# Fitting a helical minibinder to an SCP2 sterol-binding domain

How can a small, water-soluble protein cover a surface rich in methionine, leucine and phenylalanine while accommodating the polar groups scattered around it? That is the problem posed by this site on an SCP2 sterol-binding domain-containing protein from Deinococci.

Target sequence: MTAKELLLRMPEALDATAAGATSAVVQYEISEPVHHVLAGGELQALEGRASEPDLTVTIADTDLVELFHGRLNPMTAFMSGRLKVGGDIALAQRLVGFFDQEAMTSWAPEAEAAEASA

Starting binder, 82 residues in four helices: MEEEMEKFFEILEKAIKKGDEEEAESFSAAVLIGLIFNPNYAESFYEFLKRKARESGGALRKFLEQLIEILENFLKKLRKKN

Computed backbone of the complex, before any changes:
């Protein structure tokens, strides 16, 4: 799954109850930009840049794919400057709870298995 | 991973010590957004932050307790579905 395909699929994982009445536009600066529009308990994933994003997430395609497959942890991504987040920080803190992790993890079963090996 | 968490903590501590809570929030926001895509780290991070909060006081402890609450809610949802 490419970085773009992942971001375009994320509406399937929205937890509408957790999102509630939140309105937000999140810009993902990958090689072919994608943005999310959250409103009314629904999430749309759109190609291109938003005109007025509330939050901007900047990451290379390969780094997002590595993160998603469990080969790059979020701490390393931040500390090495590979993941950057700017804009409405309070929104970023809330957004973390808006996605169904069981659904998203099911899209990359290798990440789960790799971490389980000791 | 523990070494990276210690370095991350040093960065947060430095920001809070300077009175720059907004900078500390920005740093932690990046890590939190990363957890959407890779939650495997979340439990280790949560346990680490709890340990650091017990060893901290003042503004730093207060900031860590806010992060801990966010992670607690995140982990609660993660485990309830599983």
């Amino acid at each position: 799954m490419t970085a773009k395909e992942l971001l375009l699929r994320m509406p399937e994982a929205l937890d509408a109850t957790a999102a509630g009445a939140t309105s937000a536009v999140v810009q993902y600066e990958i090689s072919e930009p994608v943005h999310h529009v959250l409103a009314g308990g629904e999430l749309q994933a759109l190609e291109g840049r938003a005109s007025e994003p509330d939050l901007t997430v900047t990451i290379a395609d390969t780094d997002l794919v590595e993160l998603f497959h469990g080969r790059l942890n979020p701490m390393t991504a931040f500390m090495s400057g590979r993941l950057k987040v700017g804009g409405d920080i309070a929104l970023a803190q809330r957004l973390v709870g808006f996605f169904d992790q069981e659904a998203m993890t099911s899209w990359a079963p290798e990440a789960e298995a790799a971490e389980a090996s000791a | 991973m523990e070494e990276e968490m210690e370095k991350f903590f040093e960065i947060l501590e430095k920001a809070i010590k300077k009175g720059d809570e907004e900078e500390a929030e920005s740093f932690s926001a990046a890590v939190l957004i990363g957890l959407i895509f890779n939650p495997n780290y979340a439990e280790s991070f949560y346990e680490f932050l709890k340990r650091k909060a017990r060893e901290s006081g003042g503004a730093l402890r207060k900031f860590l307790e806010q992060l801990i609450e966010i992670l607690e809610n995140f982990l609660k949802k993660l485990r309830k579905k599983n």

Every structure here, and every gain, loss or unchanged result, is computed rather than measured. Each variant is made from the current lead, initially the starting design, and compared with it. Substitutions always belong to the binder.

## Lys81→Ser

What happens when a lysine near the end of helix 4 becomes serine? The variant ranks about the same, so the lead stays. Lys81 only grazes the target's Asp100 and Glu102, while serine rests against Glu102. The positive charge seems to contribute little despite its acidic neighbors.

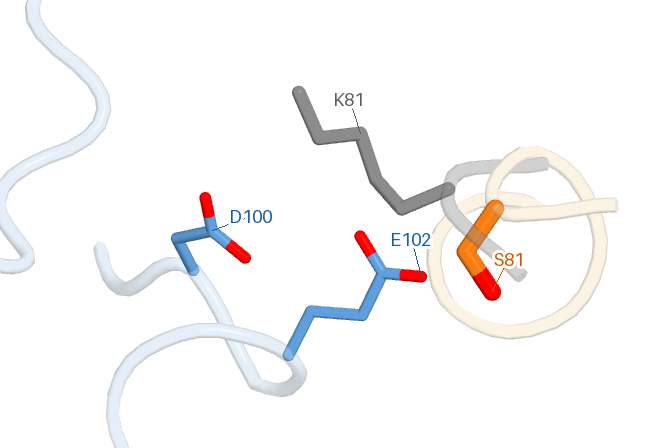
Lys81→Ser beside target Asp100 and Glu102, with the old side chain gray, the new one orange and target residues blue. The close-ups each come from a single predicted structure, whose polar contacts are dashed; some don't hold up in repeat predictions, and the text doesn't count them.

## Ile70→Ala and Lys77→Asp

How does helix 4 respond to a shorter side chain and a reversed charge? The pair is expected to hurt and is set aside. Ala70 still meets target Gln93, but Asp77 gives up lysine's salt bridge to target Asp15 and its hydrogen bond to the backbone of Gly97. Placing an acid near Asp15 is a plausible cause, though the substitutions are not tested separately.

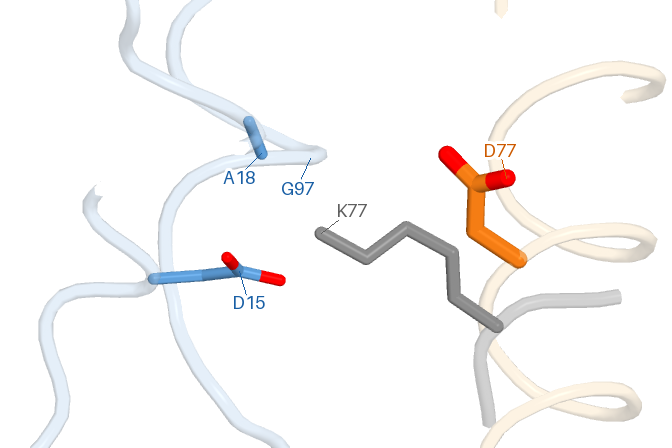
Lys77→Asp with target Asp15, Ala18 and Gly97.

## Val31→Leu

What does an extra carbon do at this position in helix 2? It is predicted to impair binding, and valine stays. Valine touches target Met75 and Phe78, whereas leucine touches Pro74 and Met75. Both side chains are nonpolar, so the difference probably lies in how their shapes fit.

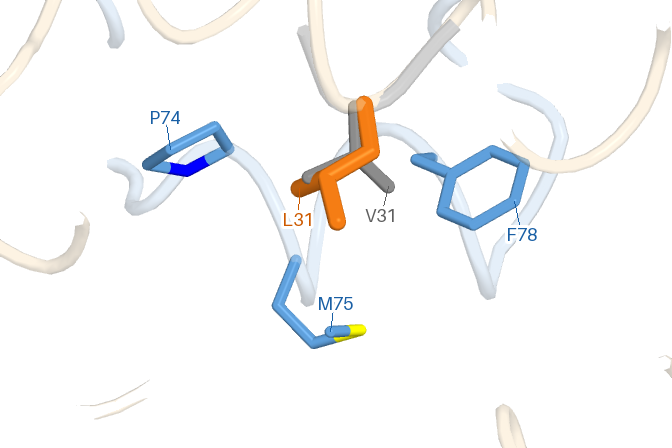
Val31→Leu with target Pro74, Met75 and Phe78.

## Ala29→Glu and Lys81→Arg

What if helix 2 gains an acid while helix 4 exchanges one base for another? The variant ranks lower and is dropped. Ala29 touches target Ile89; glutamate also reaches Val85 and Ala92 and hydrogen-bonds to the Ile89 backbone. Arg81, like lysine, makes only glancing contact. Stripping water from a carboxylate among nonpolar groups may cost more than the new contacts repay.

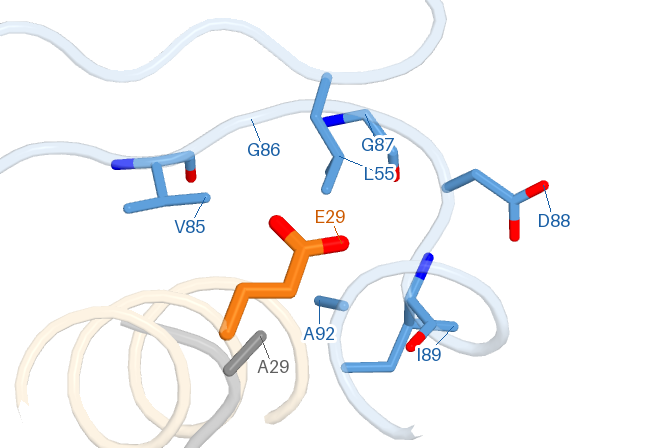
Ala29→Glu among target residues including Val85, Ile89 and Ala92.

## Glu22→Lys

Does reversing a charge early in helix 2 matter? Predicted binding is essentially unchanged, and the lead keeps Glu22. Neither side chain makes lasting contact with the target, which probably explains the indifference.

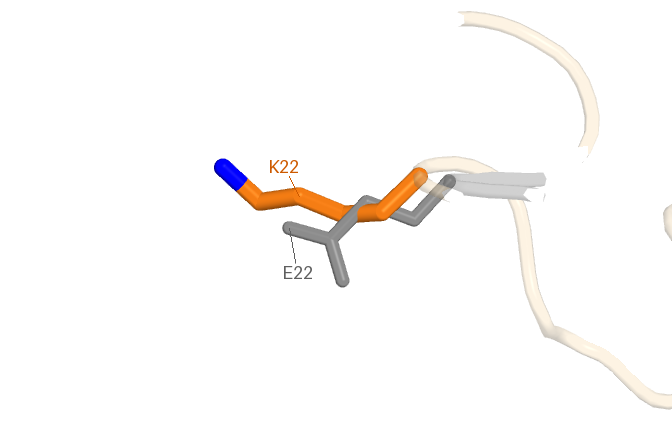
Glu22→Lys, with no target residue near enough to be drawn.

## Ile33→Leu and Lys77→Gln

What follows from moving a methyl branch in helix 2 and removing a charge in helix 4? By the model, this variant is less likely to bind, so the lead stands. Leu33 keeps isoleucine's contacts with target Val85, Ala92 and Leu95 but misses Val57. Gln77 preserves the hydrogen bond to target Gly97 but cannot form the salt bridge with Asp15. Either loss could be responsible.

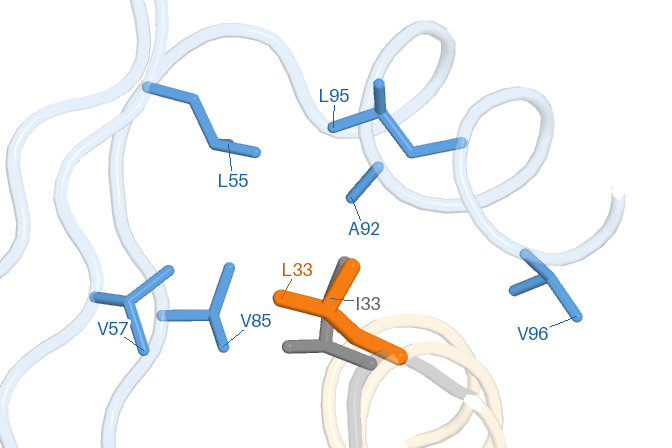
Ile33→Leu among target residues including Val57, Val85, Ala92 and Leu95.

## Ser26→Ile and Phe27→Gly

What happens when bulk moves between neighboring positions in helix 2? The pair is predicted to improve binding, and this variant becomes the current lead. Ser26 only skims target Val85 and Ile89, while isoleucine settles against Ile89, a natural nonpolar partner. Gly27 gives up most of the old ring's contact with target Phe78. Added hydrophobic contact, relief of crowding or both may account for the gain.

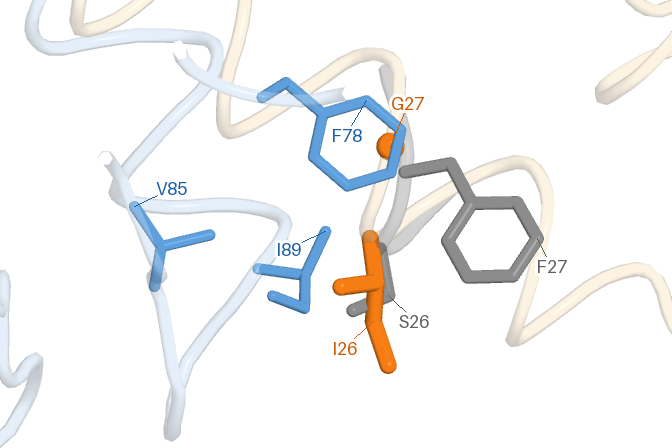
Ser26→Ile and Phe27→Gly with target Phe78, Val85 and Ile89.

## Lys7→Ile, Gly27→Val and Asn38→Tyr

How do more hydrophobic residues fare in helix 1, helix 2 and the following loop? The variant ranks far lower and is discarded. Position 7 still touches target Met79, and Val27 restores contact with Phe78. Asn38 hydrogen-bonds to the target backbone at Leu67 and Leu72, whereas tyrosine lies against Leu67 and Gly70 without those bonds. Losing the compact amide is a likely contributor, though the other substitutions may share the blame.

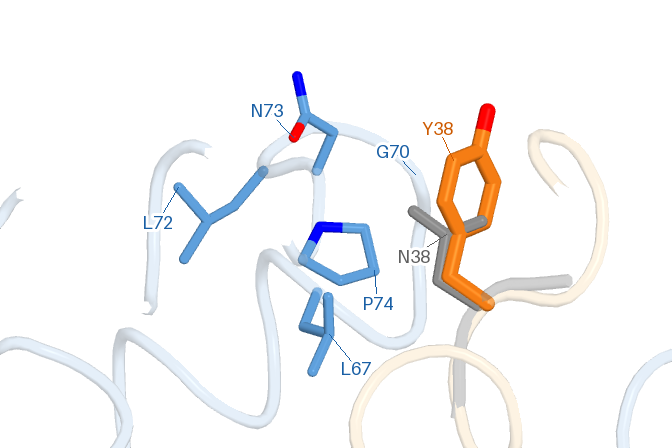
Asn38→Tyr with target Leu67, Gly70, Leu72, Asn73 and Pro74.

## Ala29→Pro and Pro39→Asp

What if helix 2 gains a proline and helix 3 trades one for aspartate? This is expected to hurt greatly, and neither substitution is kept. In the lead, Ala29 meets target Ile89 and Pro39 meets target Gln101. The variant cannot be placed reliably on the target, so its contacts are unknown. Proline lacks the amide hydrogen that a helix uses and may distort helix 2.

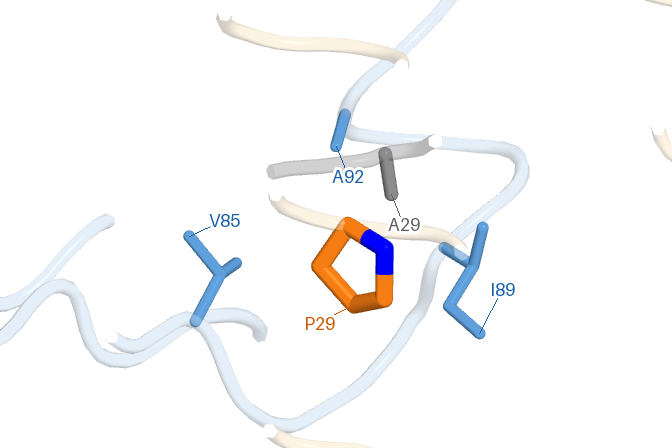
Ala29→Pro with target Val85, Ile89 and Ala92.

## Met5→Glu, Leu35→Phe and Lys81→Ser

What comes of an acid in helix 1, a ring in helix 2 and serine in helix 4? The combination ranks higher and becomes the current lead. Position 5 still contacts target Met75, and position 35 still contacts Pro74. Ser81 stays against target Glu102 but loses the salt bridge to Asp100 that lysine makes in the preceding lead.

Aromatic rings often sit favorably against proline, and Ser81 alone was neutral earlier. That makes Phe35 a reasonable candidate for the gain, but no variant isolates it.

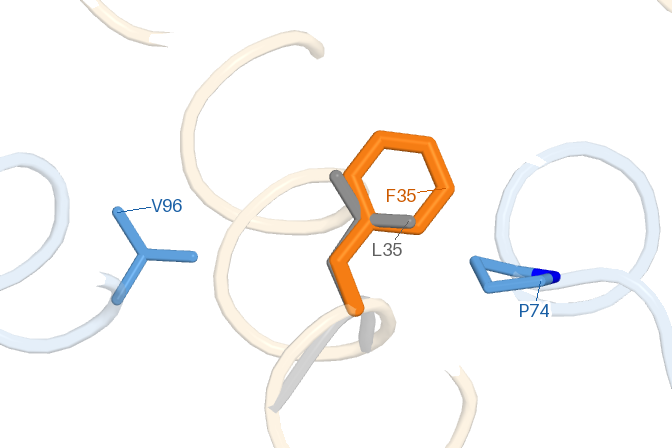
Leu35→Phe with target Pro74 and Val96.

## Val31→Asn

How does a polar amide compare with valine in helix 2? It is predicted to impair binding, so valine remains. Asparagine keeps the contacts with target Pro74 and Met75 and adds a hydrogen bond to the Met75 backbone, while binder Ala30 and Ile33 lose touch with target Val85. Together with the leucine result, this suggests that position 31 needs both compactness and nonpolar character.

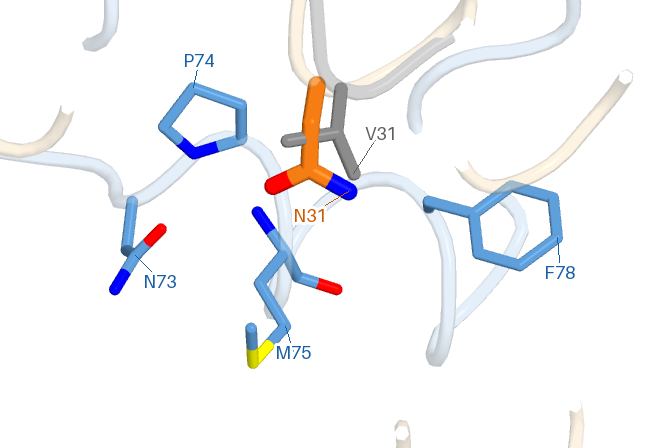
Val31→Asn with target Asn73, Pro74, Met75 and Phe78.

## Glu4→Phe, Phe8→Met and Phe45→Tyr

What does rearranging the aromatic groups of helices 1 and 3 do? The ranking hardly moves, and the lead is retained. Position 4 switches from target Met79 to Met75, Met8 keeps phenylalanine's contacts with Met75, Phe78 and Met79, and Tyr45 stays against Met75. The target's flexible methionines may accommodate varied partners, although opposing effects could also cancel.

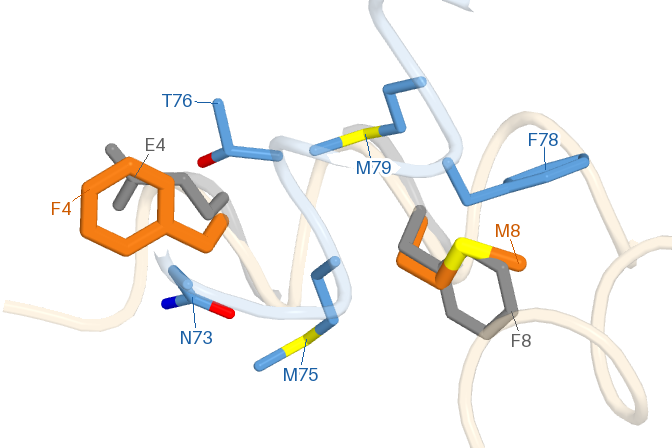
Phe8→Met and Glu4→Phe with target Asn73, Met75, Thr76, Phe78 and Met79.

## Ile36→Ala and Ile70→Met

What if isoleucine gives way to alanine in helix 2 and methionine in helix 4? The model makes this variant less likely to bind, and it is not carried forward. Ile36 reaches target Leu95, Val96, Phe99 and Met104; alanine retains only Val96, along with the backbone hydrogen bond to Gln101. Met70 still meets target Gln93. Poorer filling of the hydrophobic surface around position 36 is the likelier cause, though it is not isolated.

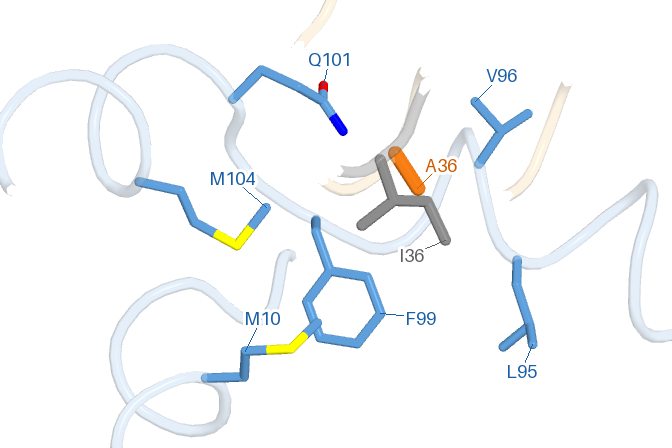
Ile36→Ala with target Met10, Leu95, Val96, Phe99, Gln101 and Met104.

## Glu5→Phe and Tyr41→Val

What happens when helix 1 gains a ring and helix 3 loses one? The expected effect is neutral, leaving the lead in place. Phe5 touches target Met75 as glutamate does, and position 41 moves from target Asn73 and Pro74 to Met75. Binder Glu4 gains hydrogen bonds to target Asn73 and Thr76, so gains and losses may balance.

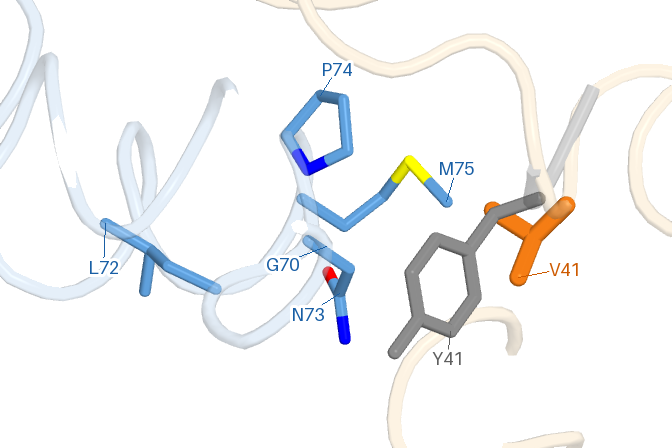
Tyr41→Val with target Gly70, Leu72, Asn73, Pro74 and Met75.

## Ala30→Glu, Leu32→Glu and Lys77→Ala

How does the binder fare with two new acids in helix 2 and one lysine fewer in helix 4? The combination is predicted to impair binding severely and is rejected. Glu30 extends beyond alanine's target partners, Phe78 and Val85, to Leu83 and Lys84, while Glu32 keeps leucine's partners, Gln93 and Val96. Both acids hydrogen-bond to the target backbone, but Ala77 loses the bonds to target Asp15 and Gly97, and the binder shifts position. Partly buried charges and the missing salt bridge may all contribute.

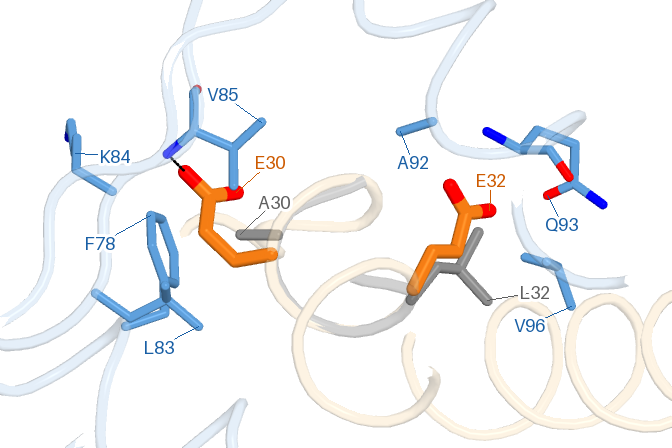
Ala30→Glu and Leu32→Glu among target residues including Phe78, Val85, Gln93 and Val96.

## Ala30→Arg

What does arginine alone do at position 30 of helix 2? The variant ranks far lower, and alanine stays. Like glutamate, arginine adds target Leu83 and Lys84 to the existing contacts with Phe78 and Val85. Meanwhile, binder Glu5, Phe8 and Val31 lose target Met75, Met79 and Pro74, respectively. A long, charged side chain appears to disturb a close nonpolar fit, which is also consistent with the Glu30 variant.

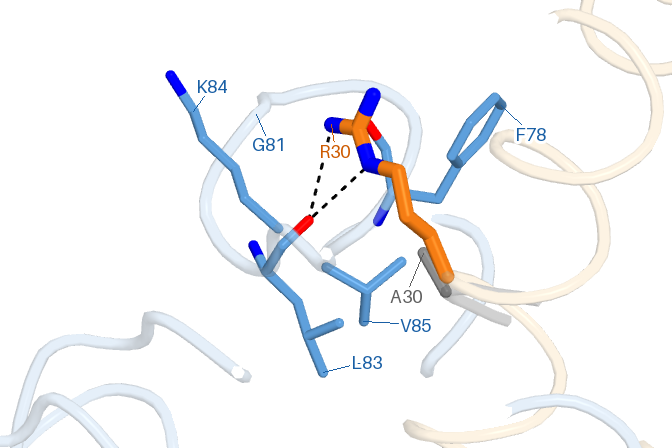
Ala30→Arg with target Phe78, Gly81, Leu83, Lys84 and Val85.

## Phe45→Leu

How does leucine compare with phenylalanine in helix 3? The substitution is expected to help, and the variant becomes the current lead. Both side chains touch target Met75, so the direct contact does not explain the gain. Elsewhere, binder Val31 regains target Phe78 and binder Lys77 lies against target Asp15, although binder Phe8 loses Met79. The smaller residue may let the helices settle differently.

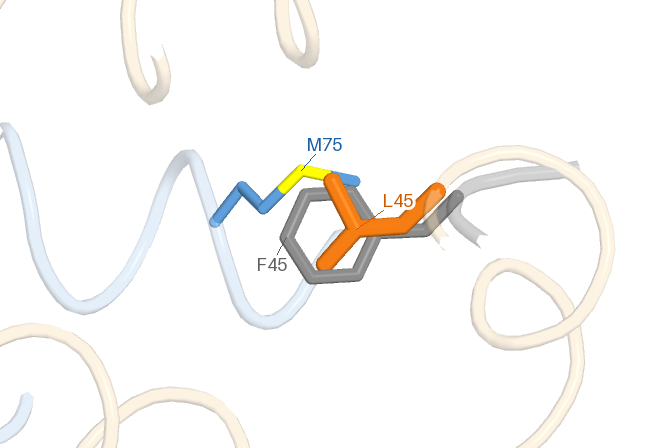
Phe45→Leu with target Met75.

## Ala59→Glu and Asn82→Gln

What do an acid in helix 4 and a longer amide at the C-terminus change? The variant ranks level with the lead and is not adopted. Neither residue at position 59 engages the target consistently, and either amide at position 82 merely brushes target Glu102. Both positions appear peripheral.

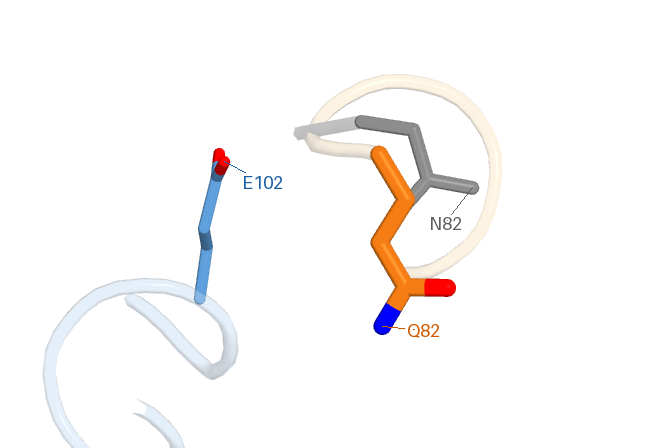
Asn82→Gln with target Glu102.

## What this target wants from a binder

The best design overall is the lead produced by Phe45→Leu, which also carries Met5→Glu, Ser26→Ile, Phe27→Gly, Leu35→Phe and Lys81→Ser. It ranks far higher than the start, and its interface is predicted with confidence.

Final sequence: MEEEEEKFFEILEKAIKKGDEEEAEIGSAAVLIGFIFNPNYAESLYEFLKRKARESGGALRKFLEQLIEILENFLKKLRKSN

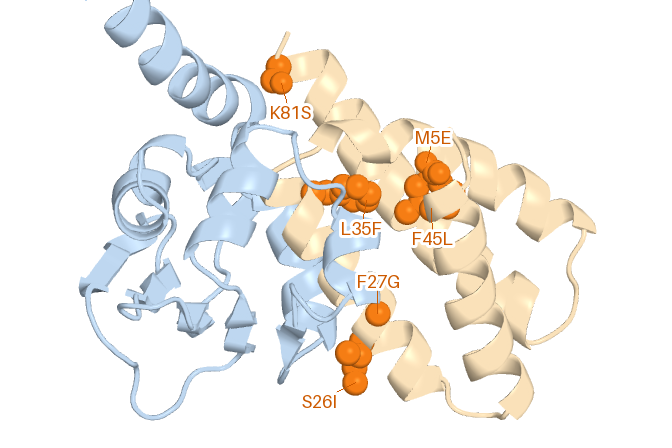
The final complex, with the target pale blue, the binder pale orange and side chains that differ from the start as orange spheres.

The predictions favor a closely fitted, nonpolar helix 2. They favor alanine at binder positions 29 and 30, valine at 31, and isoleucine at 33 and 36 to reach the target's hydrophobic residues. Ile26 against target Ile89 and Phe35 against target Pro74 each belong to a favorable combination. Binder Phe37 sits among target Leu6, Leu7, Met10, Tyr28, Leu64 and Met104 and looks like an anchor, though no variant tests it.

Around this core, the higher-ranking designs keep polar groups with specific partners: binder Asn38 with the target backbone at Leu72, and binder Lys77 with target Asp15. Leucine is preferred to phenylalanine at binder position 45, while helix 1 and the C-terminus seem more tolerant.

The predictions argue against charges at binder positions 29, 30 and 32, proline within helix 2, a truncated Ile36 and a bulky ring at 38, although of these only Arg30 is tested alone. Several lower-ranking variants gain hydrogen bonds, so what the predictions favor is a side chain whose size and polarity match its surroundings.